# Editing a nanobody against a YCII-related protein

The target is a YCII-related domain-containing protein from Mucilaginibacter.

Target sequence: MTKYIILVREPDGRADRPTEEQQSTHRANWNKWFEKHGPTGNFLGGSALSLNGKIIKGPDAEVIDGIHKVGAEIVGGYLLIQAENMDKAVEMAREIPVFEVDGYLEVRELQVTG

Starting nanobody, numbered sequentially along the chain: QVQLQESGGGLVQPGGSLRLSCAASGRTSDNYIDGWFRQAPGKGREFVASILWSGGRIDYTDSVKGRFTISRDNAKNTMYLQMNNLKPEDTATYYCARGYPFFYGRLDSDYNHWGQGTQVTVSS

Predicted starting complex, target first:
Amino acid sequence: MTKYIILVREPDGRADRPTEEQQSTHRANWNKWFEKHGPTGNFLGGSALSLNGKIIKGPDAEVIDGIHKVGAEIVGGYLLIQAENMDKAVEMAREIPVFEVDGYLEVRELQVTG
Amino acid sequence: QVQLQESGGGLVQPGGSLRLSCAASGRTSDNYIDGWFRQAPGKGREFVASILWSGGRIDYTDSVKGRFTISRDNAKNTMYLQMNNLKPEDTATYYCARGYPFFYGRLDSDYNHWGQGTQVTVSS
């Protein structure tokens, strides 16, 4: 089994606020994914991320308030999974309900395989 | 496959205490979040408290901070809610819930298994 990180990338500051129904539906769709993959042991952990963060960079380790953005895009969450290979990891990731919120996923293999 | 059963509810005077229990049975993942919610008549279900499987991250709604304590006994697969200094506004049906700890755990849609509820009545 090989380990992968799934980065959930999504727009920040979208003009549209989701309705309560849209929020509830989105959470329920995530819950279906966890009900399917949690019992298999192939979901290793993860979390949605808040907008509260710091950036540390440069040779003096300067601390800058805020999170990294590319235009309006942020990393909104991450998942760690295991799968036989990249094709199987992608099969798991394709079921994540990110597209209903204009998001996308980046699936990366971990270099360290403990 | 997880079944949750609450116990410990009852009638208590203002200022009193109760301890709720939530026993889990059946197959579960090793990585979960447990929560307590309550629903007063004519109101929506509201978040009370949550705890990770490890006993780590504990969260409370503001109106119960300092009065309620959530805990767990992993050997018994049981979660508890110690409710002290009870007030009439704490009167509700209390539900325990279990989910996967991806979201913060404050919404009922963050949980996918629910108990049947236990009534807590604080008489004024």
């Amino acid at each position: 089994m090989t380990k992968y990180i799934i980065l959930v990338r999504e727009p920040d500051g979208r003009a549209d606020r989701p309705t309560e129904e849209q929020q509830s539906t989105h959470r329920a769709n995530w819950n279906k994914w966890f009900e399917k993959h949690g019992p298999t042991g192939n979901f290793l952990g993860g979390s949605a991320l808040s907008l509260n963060g710091k950036i540390i960079k440069g040779p003096d380790a300067e601390v800058i308030d805020g999170i990294h953005k590319v235009g309006a895009e942020i990393v909104g969450g991450y998942l760690l999974i295991q799968a036989e290979n990249m094709d199987k990891a992608v099969e798991m990731a394709r079921e994540i309900p990110v597209f209903e919120v204009d998001g996308y996923l980046e699936v990366r293999e971990l270099q360290v395989t403990g | 496959q997880v079944q949750l059963q609450e116990s410990g509810g009852g009638l208590v005077q203002p200022g009193g205490s109760l301890r709720l229990s939530c026993a889990a049975s059946g197959r579960t993942s090793d990585n979960y979040i447990d929560g307590w919610f309550r629903q007063a008549p004519g109101k929506g279900r509201e978040f009370v408290a949550s705890i990770l499987w490890s006993g780590g991250r504990i969260d409370y709604t503001d109106s119960v901070k300092g009065r309620f304590t959530i805990s767990r006994d992993n050997a018994k697969n049981t979660m508890y809610l110690q409710m002290n200094n009870l007030k009439p506004e704490d009167t509700a049906t209390y539900y325990c819930a279990r989910g996967y700890p991806f979201f913060y755990g404050r919404l009922d849609s963050d949980y996918n298994h629910w108990g049947q509820g236990t009534q807590v009545t604080v008489s004024s």

All structures and effects on binding here are computational predictions, not measurements.

## Step 1: Y100N and S109N

Carrying Y100N and S109N in CDR3, the binder is predicted to bind more weakly than the starting design, which remains the incumbent. Neither version can be placed reliably on the target, so contacts cannot explain the drop.

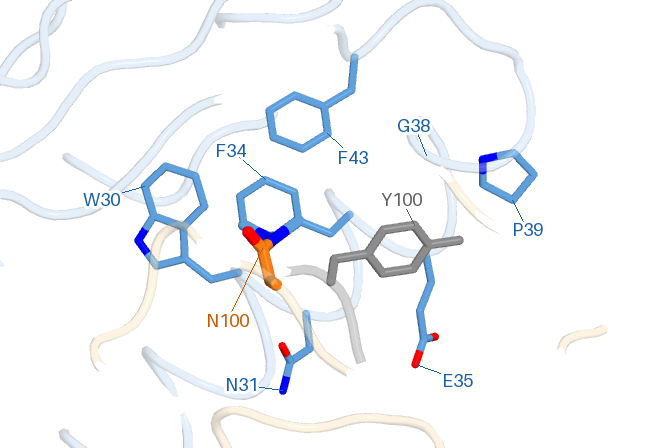
Y100N, with the old side chain gray, the new one orange, and target residues including Phe34, Glu35 and Phe43 blue. Each close-up shows one of several predicted models, with close polar atoms joined by dashes; a bond that most other predictions lack is treated as absent in the text.

## Step 2: S29V and D110Q

Judged against the incumbent, S29V in CDR1 with D110Q in CDR3 confers diminished predicted binding. The pair removes a hydroxyl and a negative charge, but with the binding mode still uncertain, neither loss can be tied to a contact. Both edits are dropped.

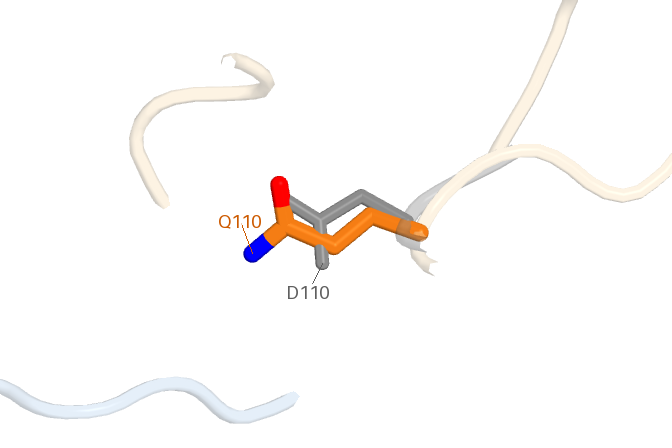
D110Q, with the old binder laid onto the new pose and no target residue close enough to draw.

## Step 3: N31Q and F102Y

By the model's reckoning, the N31Q and F102Y variant is a stronger binder, and it becomes the incumbent. A defined binding mode now appears. In CDR3, Tyr102 lies against the target's Trp30, Phe34, Gly46, Ser47, Ala48, Gly77 and Leu79, between a helix and the sheet, and forms a backbone-to-backbone hydrogen bond with Ala48.

In CDR1, Gln31 hydrogen-bonds to the backbone of target Leu44, perhaps helped by reaching further than asparagine. This step alone cannot divide the credit.

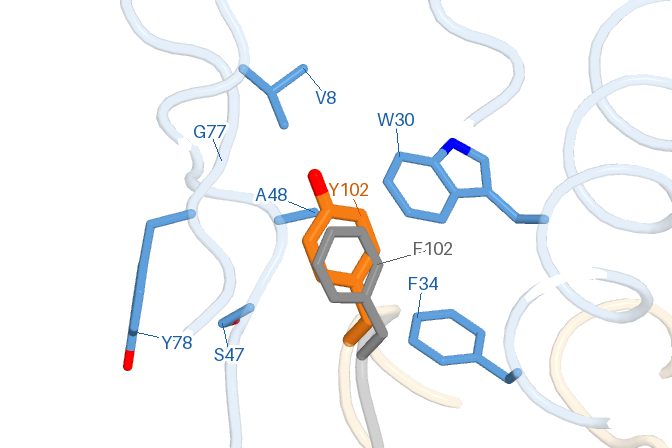
F102Y among target residues including Trp30, Phe34 and Ala48.

## Step 4: Y100W

Predicted binding after Y100W is about unchanged, so the incumbent stays. Binder Tyr100 rests against the target's Phe34 and Gly38 and hydrogen-bonds to the Phe34 backbone. The larger tryptophan also covers Pro39 and Phe43 but gives up that bond. Elsewhere, binder Ser109 gains contact with target Arg27, while binder Gln1 loses its hydrogen bond to target Glu35. The gains and losses plausibly cancel.

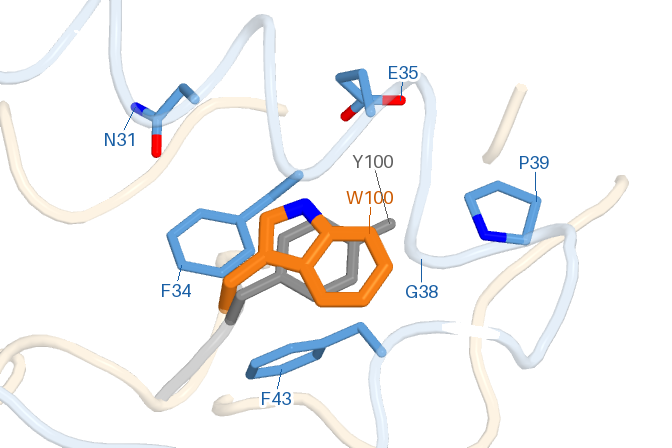
Y100W beside target Phe34, Gly38, Pro39 and Phe43.

## Step 5: S29Y and Y100W

With S29Y and Y100W together, the modelled interaction is stronger than the incumbent's, and both carry forward. Binder Ser29 grazes target Gly38 and Phe43, whereas Tyr29 grazes Glu35. Binder Trp100 again trades a hydrogen bond for wider coverage, here of target Phe34, Gly38 and Pro39, and binder Gln1 again releases Glu35.

Since Y100W alone is neutral, Tyr29 appears to make the difference, by itself or together with Trp100. Its faint contact does not explain how.

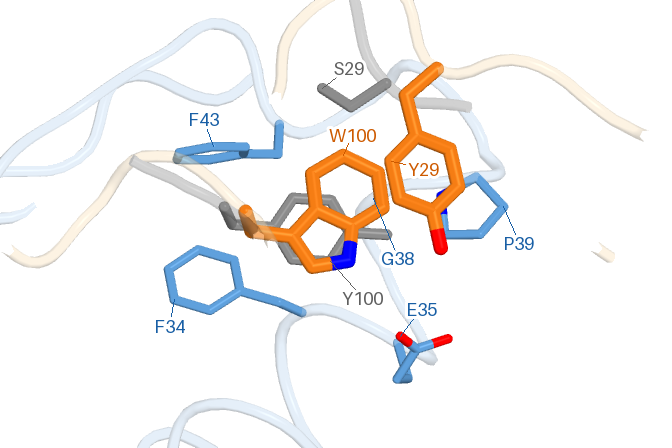
Y100W and S29Y with target Phe34, Glu35, Gly38 and Pro39.

## Step 6: Y102F

Relative to the incumbent, Y102F confers greatly diminished predicted binding and is discarded. Tyr102 fills the site around target Trp30, Phe34 and Leu79, but with phenylalanine the binder has no dependable placement. Only a hydroxyl is removed, so that group seems important. The contacts do not show why, since the hydrogen bond to target Ala48 uses the backbone.

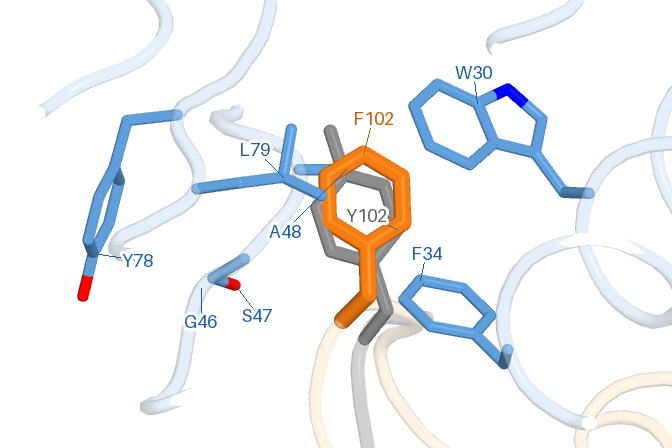
Y102F with target Trp30, Phe34, Ala48 and Leu79.

## Step 7: Y102K and L107F

The model rates the Y102K and L107F variant a far weaker binder, and neither edit is kept. In the incumbent, CDR3's Leu107 contacts target Gln23 and Arg27, while the variant cannot be positioned with confidence. A flexible, charged lysine probably suits Tyr102's largely nonpolar site poorly, though Phe107 may contribute.

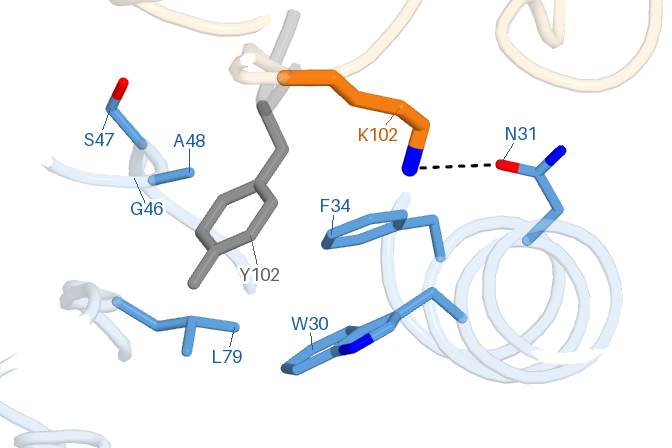
Y102K with target Trp30, Phe34 and Leu79.

## Step 8: D110S

Computed binding after D110S is sharply reduced, and the incumbent stands. Binder Asp110 forms a salt bridge with target Arg27. Serine is shorter and uncharged, and with it the binding mode becomes uncertain, suggesting that this charge pair anchors CDR3.

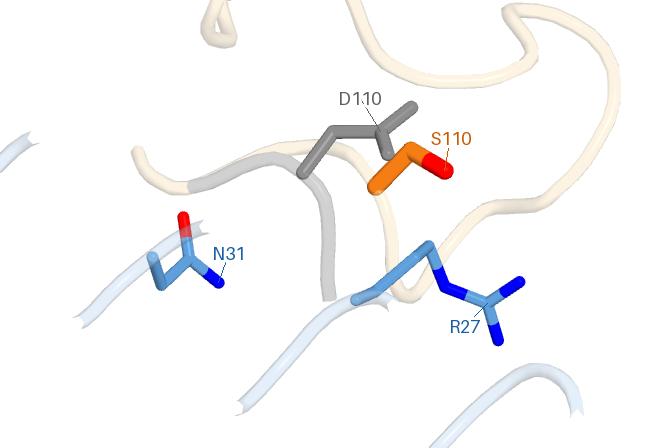
D110S near target Arg27 and Asn31.

## Step 9: N112P

Carrying N112P in CDR3, the binder forms a stronger predicted interaction and becomes the incumbent. Asn112 contacts target Asn31 and Glu35, hydrogen-bonding to the latter, while Pro112 touches only Asn31. Glu35 instead takes a hydrogen bond from binder His113 and gains contact with binder Trp100. Proline may stiffen the loop while freeing the glutamate for these neighbours.

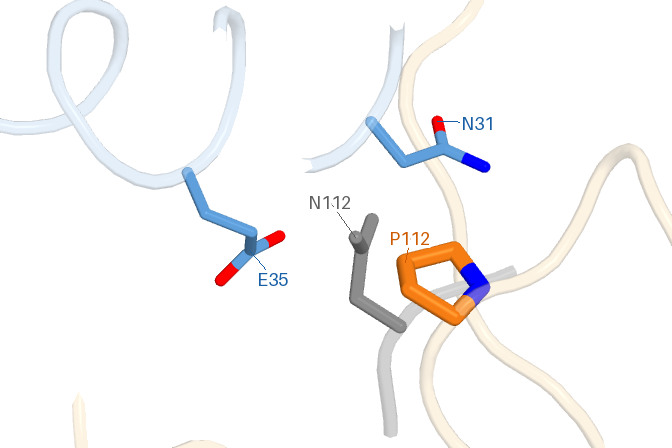
N112P next to target Asn31 and Glu35.

## Step 10: Q31D and Y102W

Against the incumbent, Q31D with Y102W gives much poorer predicted binding, so both are dropped. Binder Gln31 bonds to the backbone of target Leu44, but Asp31, shorter and lacking an amide donor, makes no lasting contact. Trp102 retains tyrosine's contacts, and binder Tyr29 gains target Pro39. The lost hydrogen bond is the visible suspect, although tryptophan's bulk could also be costly.

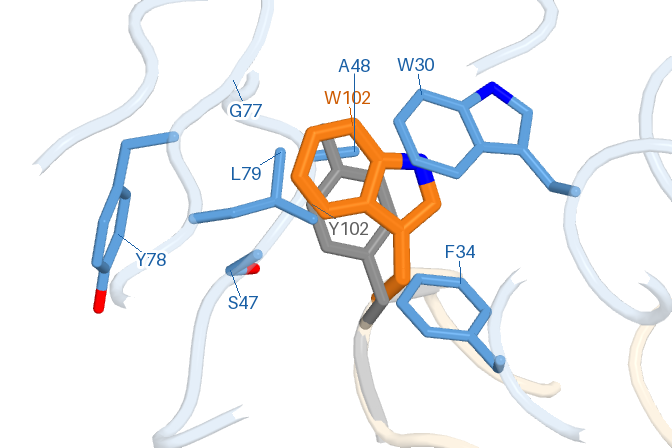
Y102W with target Trp30, Phe34, Ala48 and Leu79.

## Step 11: D30K and P101A

By the model's estimate, the D30K and P101A variant binds more strongly, and it takes over as incumbent. CDR1 position 30 has no persistent target contact before or after. In CDR3, Pro101 brushes target Gly46, and Ala101 brushes Phe43 as well.

The larger change is at binder Gln31, which now nestles against target Phe43, Leu44 and Gly45. Meanwhile, binder Tyr29 loses a hydrogen bond to target Glu35, and binder Ser109 leaves target Ser24. The benefit may come from the loops resettling, but neither edit is isolated.

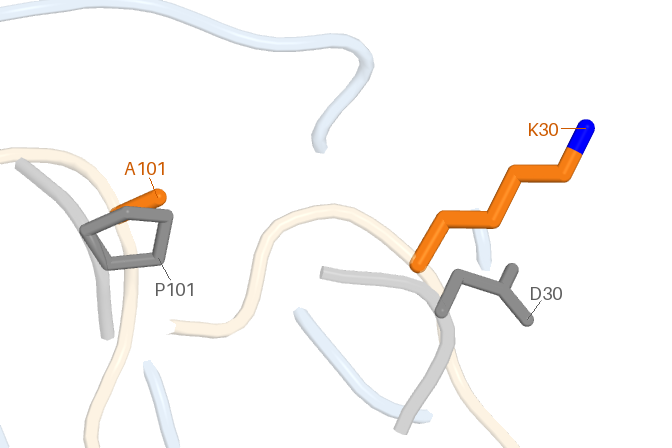
P101A and D30K, with no target residue close enough to draw.

## Step 12: W100F and Y102K

Expected binding after W100F and Y102K is greatly reduced, leaving the incumbent in place. No reliable binding mode remains. Phenylalanine's side chain cannot reproduce Trp100's hydrogen bond to target Glu35, and lysine again removes the ring lying against target Trp30 and Phe34. Either loss could matter.

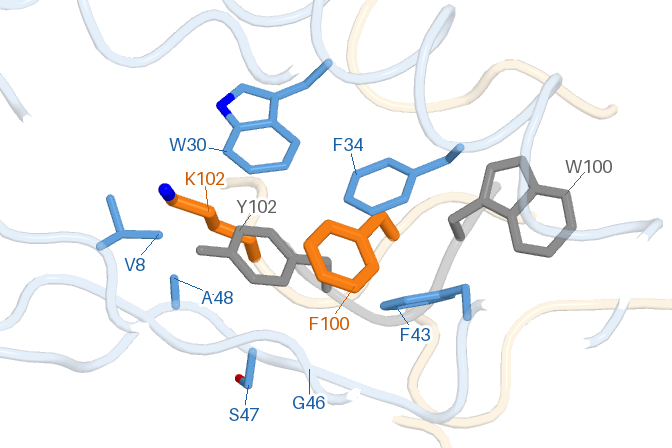
Y102K and W100F with target Trp30, Phe34 and Phe43.

## Step 13: W53I and S109K

With W53I and S109K, the binder is predicted to hold the target more strongly, and both join the incumbent. CDR2 position 53 makes no stable target contact as either residue. Lys109, like serine, lies against target Arg27 and hydrogen-bonds through its backbone to target Asn31. Binder Gln31 gains a bond to the backbone of target Phe43 and loses contact with Gly45. That bond may help, but contacts at the edited positions do not explain the gain.

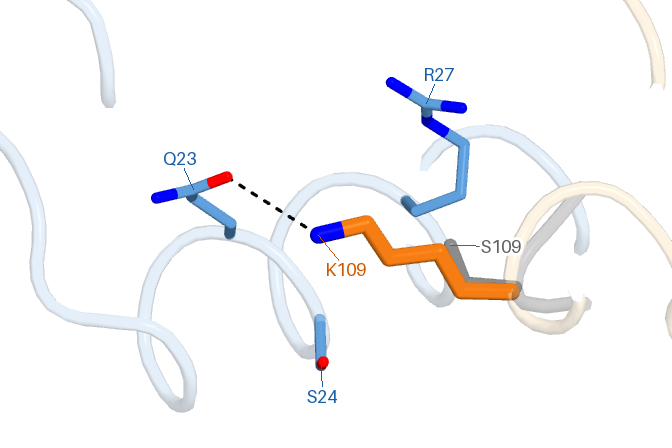
S109K near target Gln23, Ser24 and Arg27.

## Step 14: Y102F and P112N

Compared with the incumbent, Y102F with P112N confers far weaker modelled binding, and neither is retained. This time Phe102 keeps tyrosine's contacts and adds a backbone hydrogen bond to target Ser47. Asn112 regains target Glu35, binder His113 stops packing against it, and binder Trp100 gains target Phe43. These modest shifts hardly explain so large a drop, but its direction agrees with steps 6 and 9.

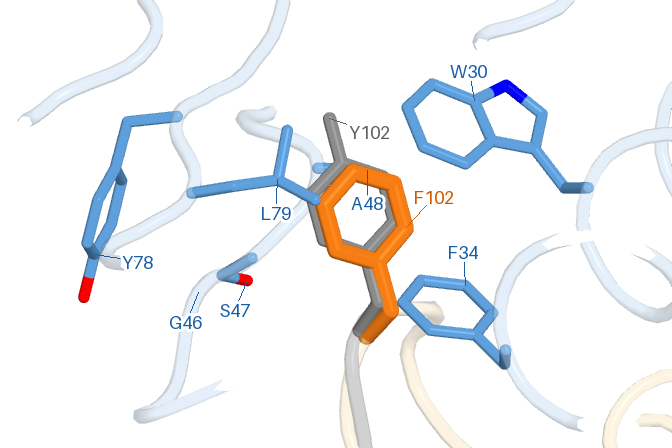
Y102F with target Trp30, Phe34, Ser47 and Ala48.

## Step 15: P112D

The model judges the P112D variant a much weaker binder, so proline stays. Pro112 rests against target Asn31, whereas aspartate leaves the binder's placement unresolved. A negative charge here would sit near target Glu35, so repulsion is a reasonable guess, alongside the loss of proline's rigidity.

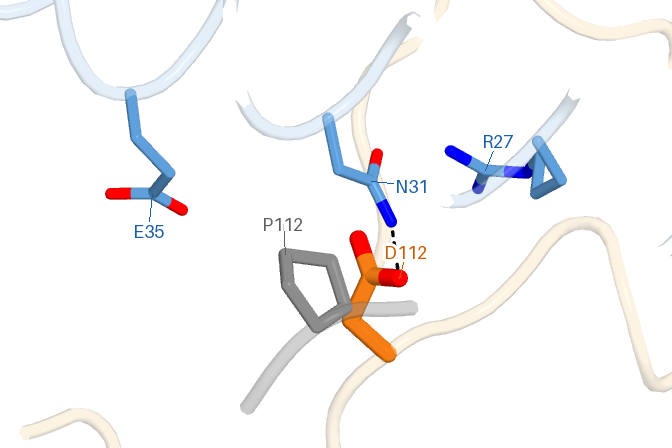
P112D with target Arg27, Asn31 and Glu35.

## Step 16: Y102V and D110A

Predicted binding after Y102V and D110A falls steeply, and both are discarded. Val102 keeps the backbone bond to target Ala48 and picks up Phe43, but no longer reaches Trp30 or Leu79. Ala110 loses the salt bridge, only skimming target Arg27 and Asn31. Neighbouring contacts rearrange, and binder Lys109 loses its bond to target Asn31. Both smaller side chains probably contribute.

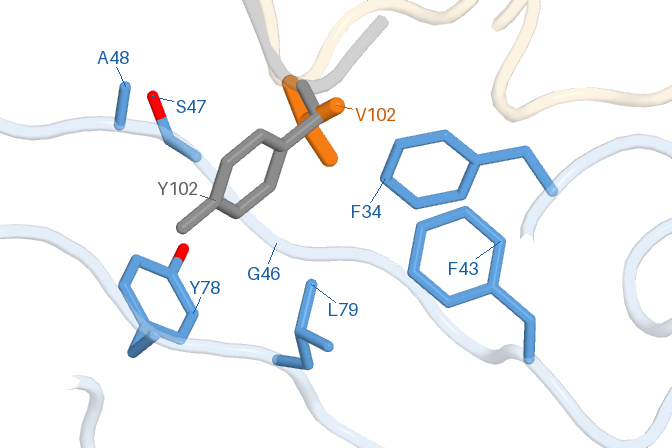
Y102V with target Phe34, Phe43, Gly46 and Ser47.

## Step 17: Q31E and D110E

Carrying Q31E and D110E, the binder has a weaker computed interaction than the incumbent, which stays. Glu31 still touches target Phe43 but loses the bonds to the Phe43 and Leu44 backbone, plausibly because a carboxylate cannot donate hydrogen bonds. Glu110 preserves the salt bridge with target Arg27, yet its extra length may shift CDR3: binder Phe103 loses target Ala48, and binder Lys109 loses its bond to target Asn31.

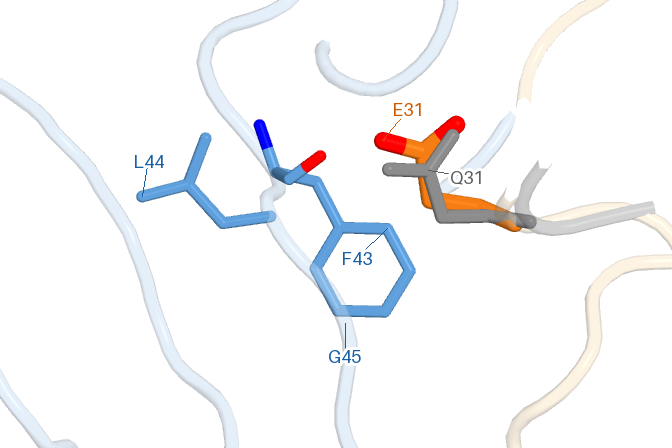
Q31E beside target Phe43, Leu44 and Gly45.

## What this target wants

The best design comes from step 13 and carries S29Y, D30K, N31Q, W53I, Y100W, P101A, F102Y, S109K and N112P. It is predicted to bind far better than the start, with a confidently modelled interface.

Final sequence: QVQLQESGGGLVQPGGSLRLSCAASGRTYKQYIDGWFRQAPGKGREFVASILISGGRIDYTDSVKGRFTISRDNAKNTMYLQMNNLKPEDTATYYCARGWAYFYGRLDKDYPHWGQGTQVTVSS

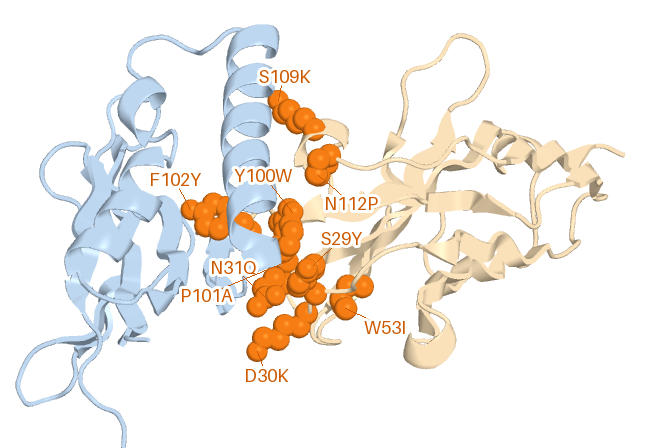
The whole final complex, with the target pale blue, the binder pale orange and side chains that differ from the start as orange spheres.

The predictions favor an aromatic CDR3 built around tyrosine at 102, seated among target Trp30, Phe34 and Leu79 with its backbone paired to Ala48. Beside it, binder Trp100 covers target Phe34, Glu35, Gly38 and Pro39, while the unedited Phe103 meets target Arg27, Trp30 and Ala48. From CDR1, Tyr29 adds contact with target Pro39.

Around that core, they favor glutamine at binder position 31 to bond with the target's Phe43 and Leu44 backbone, aspartate at 110 to pair with target Arg27, and proline at 112, with binder His113 engaging target Glu35.

Single edits argue against phenylalanine at 102, serine at 110 and aspartate at 112. Acids at binder position 31, and lysine, valine or tryptophan at 102, also look best avoided, though those predictions come only from paired edits.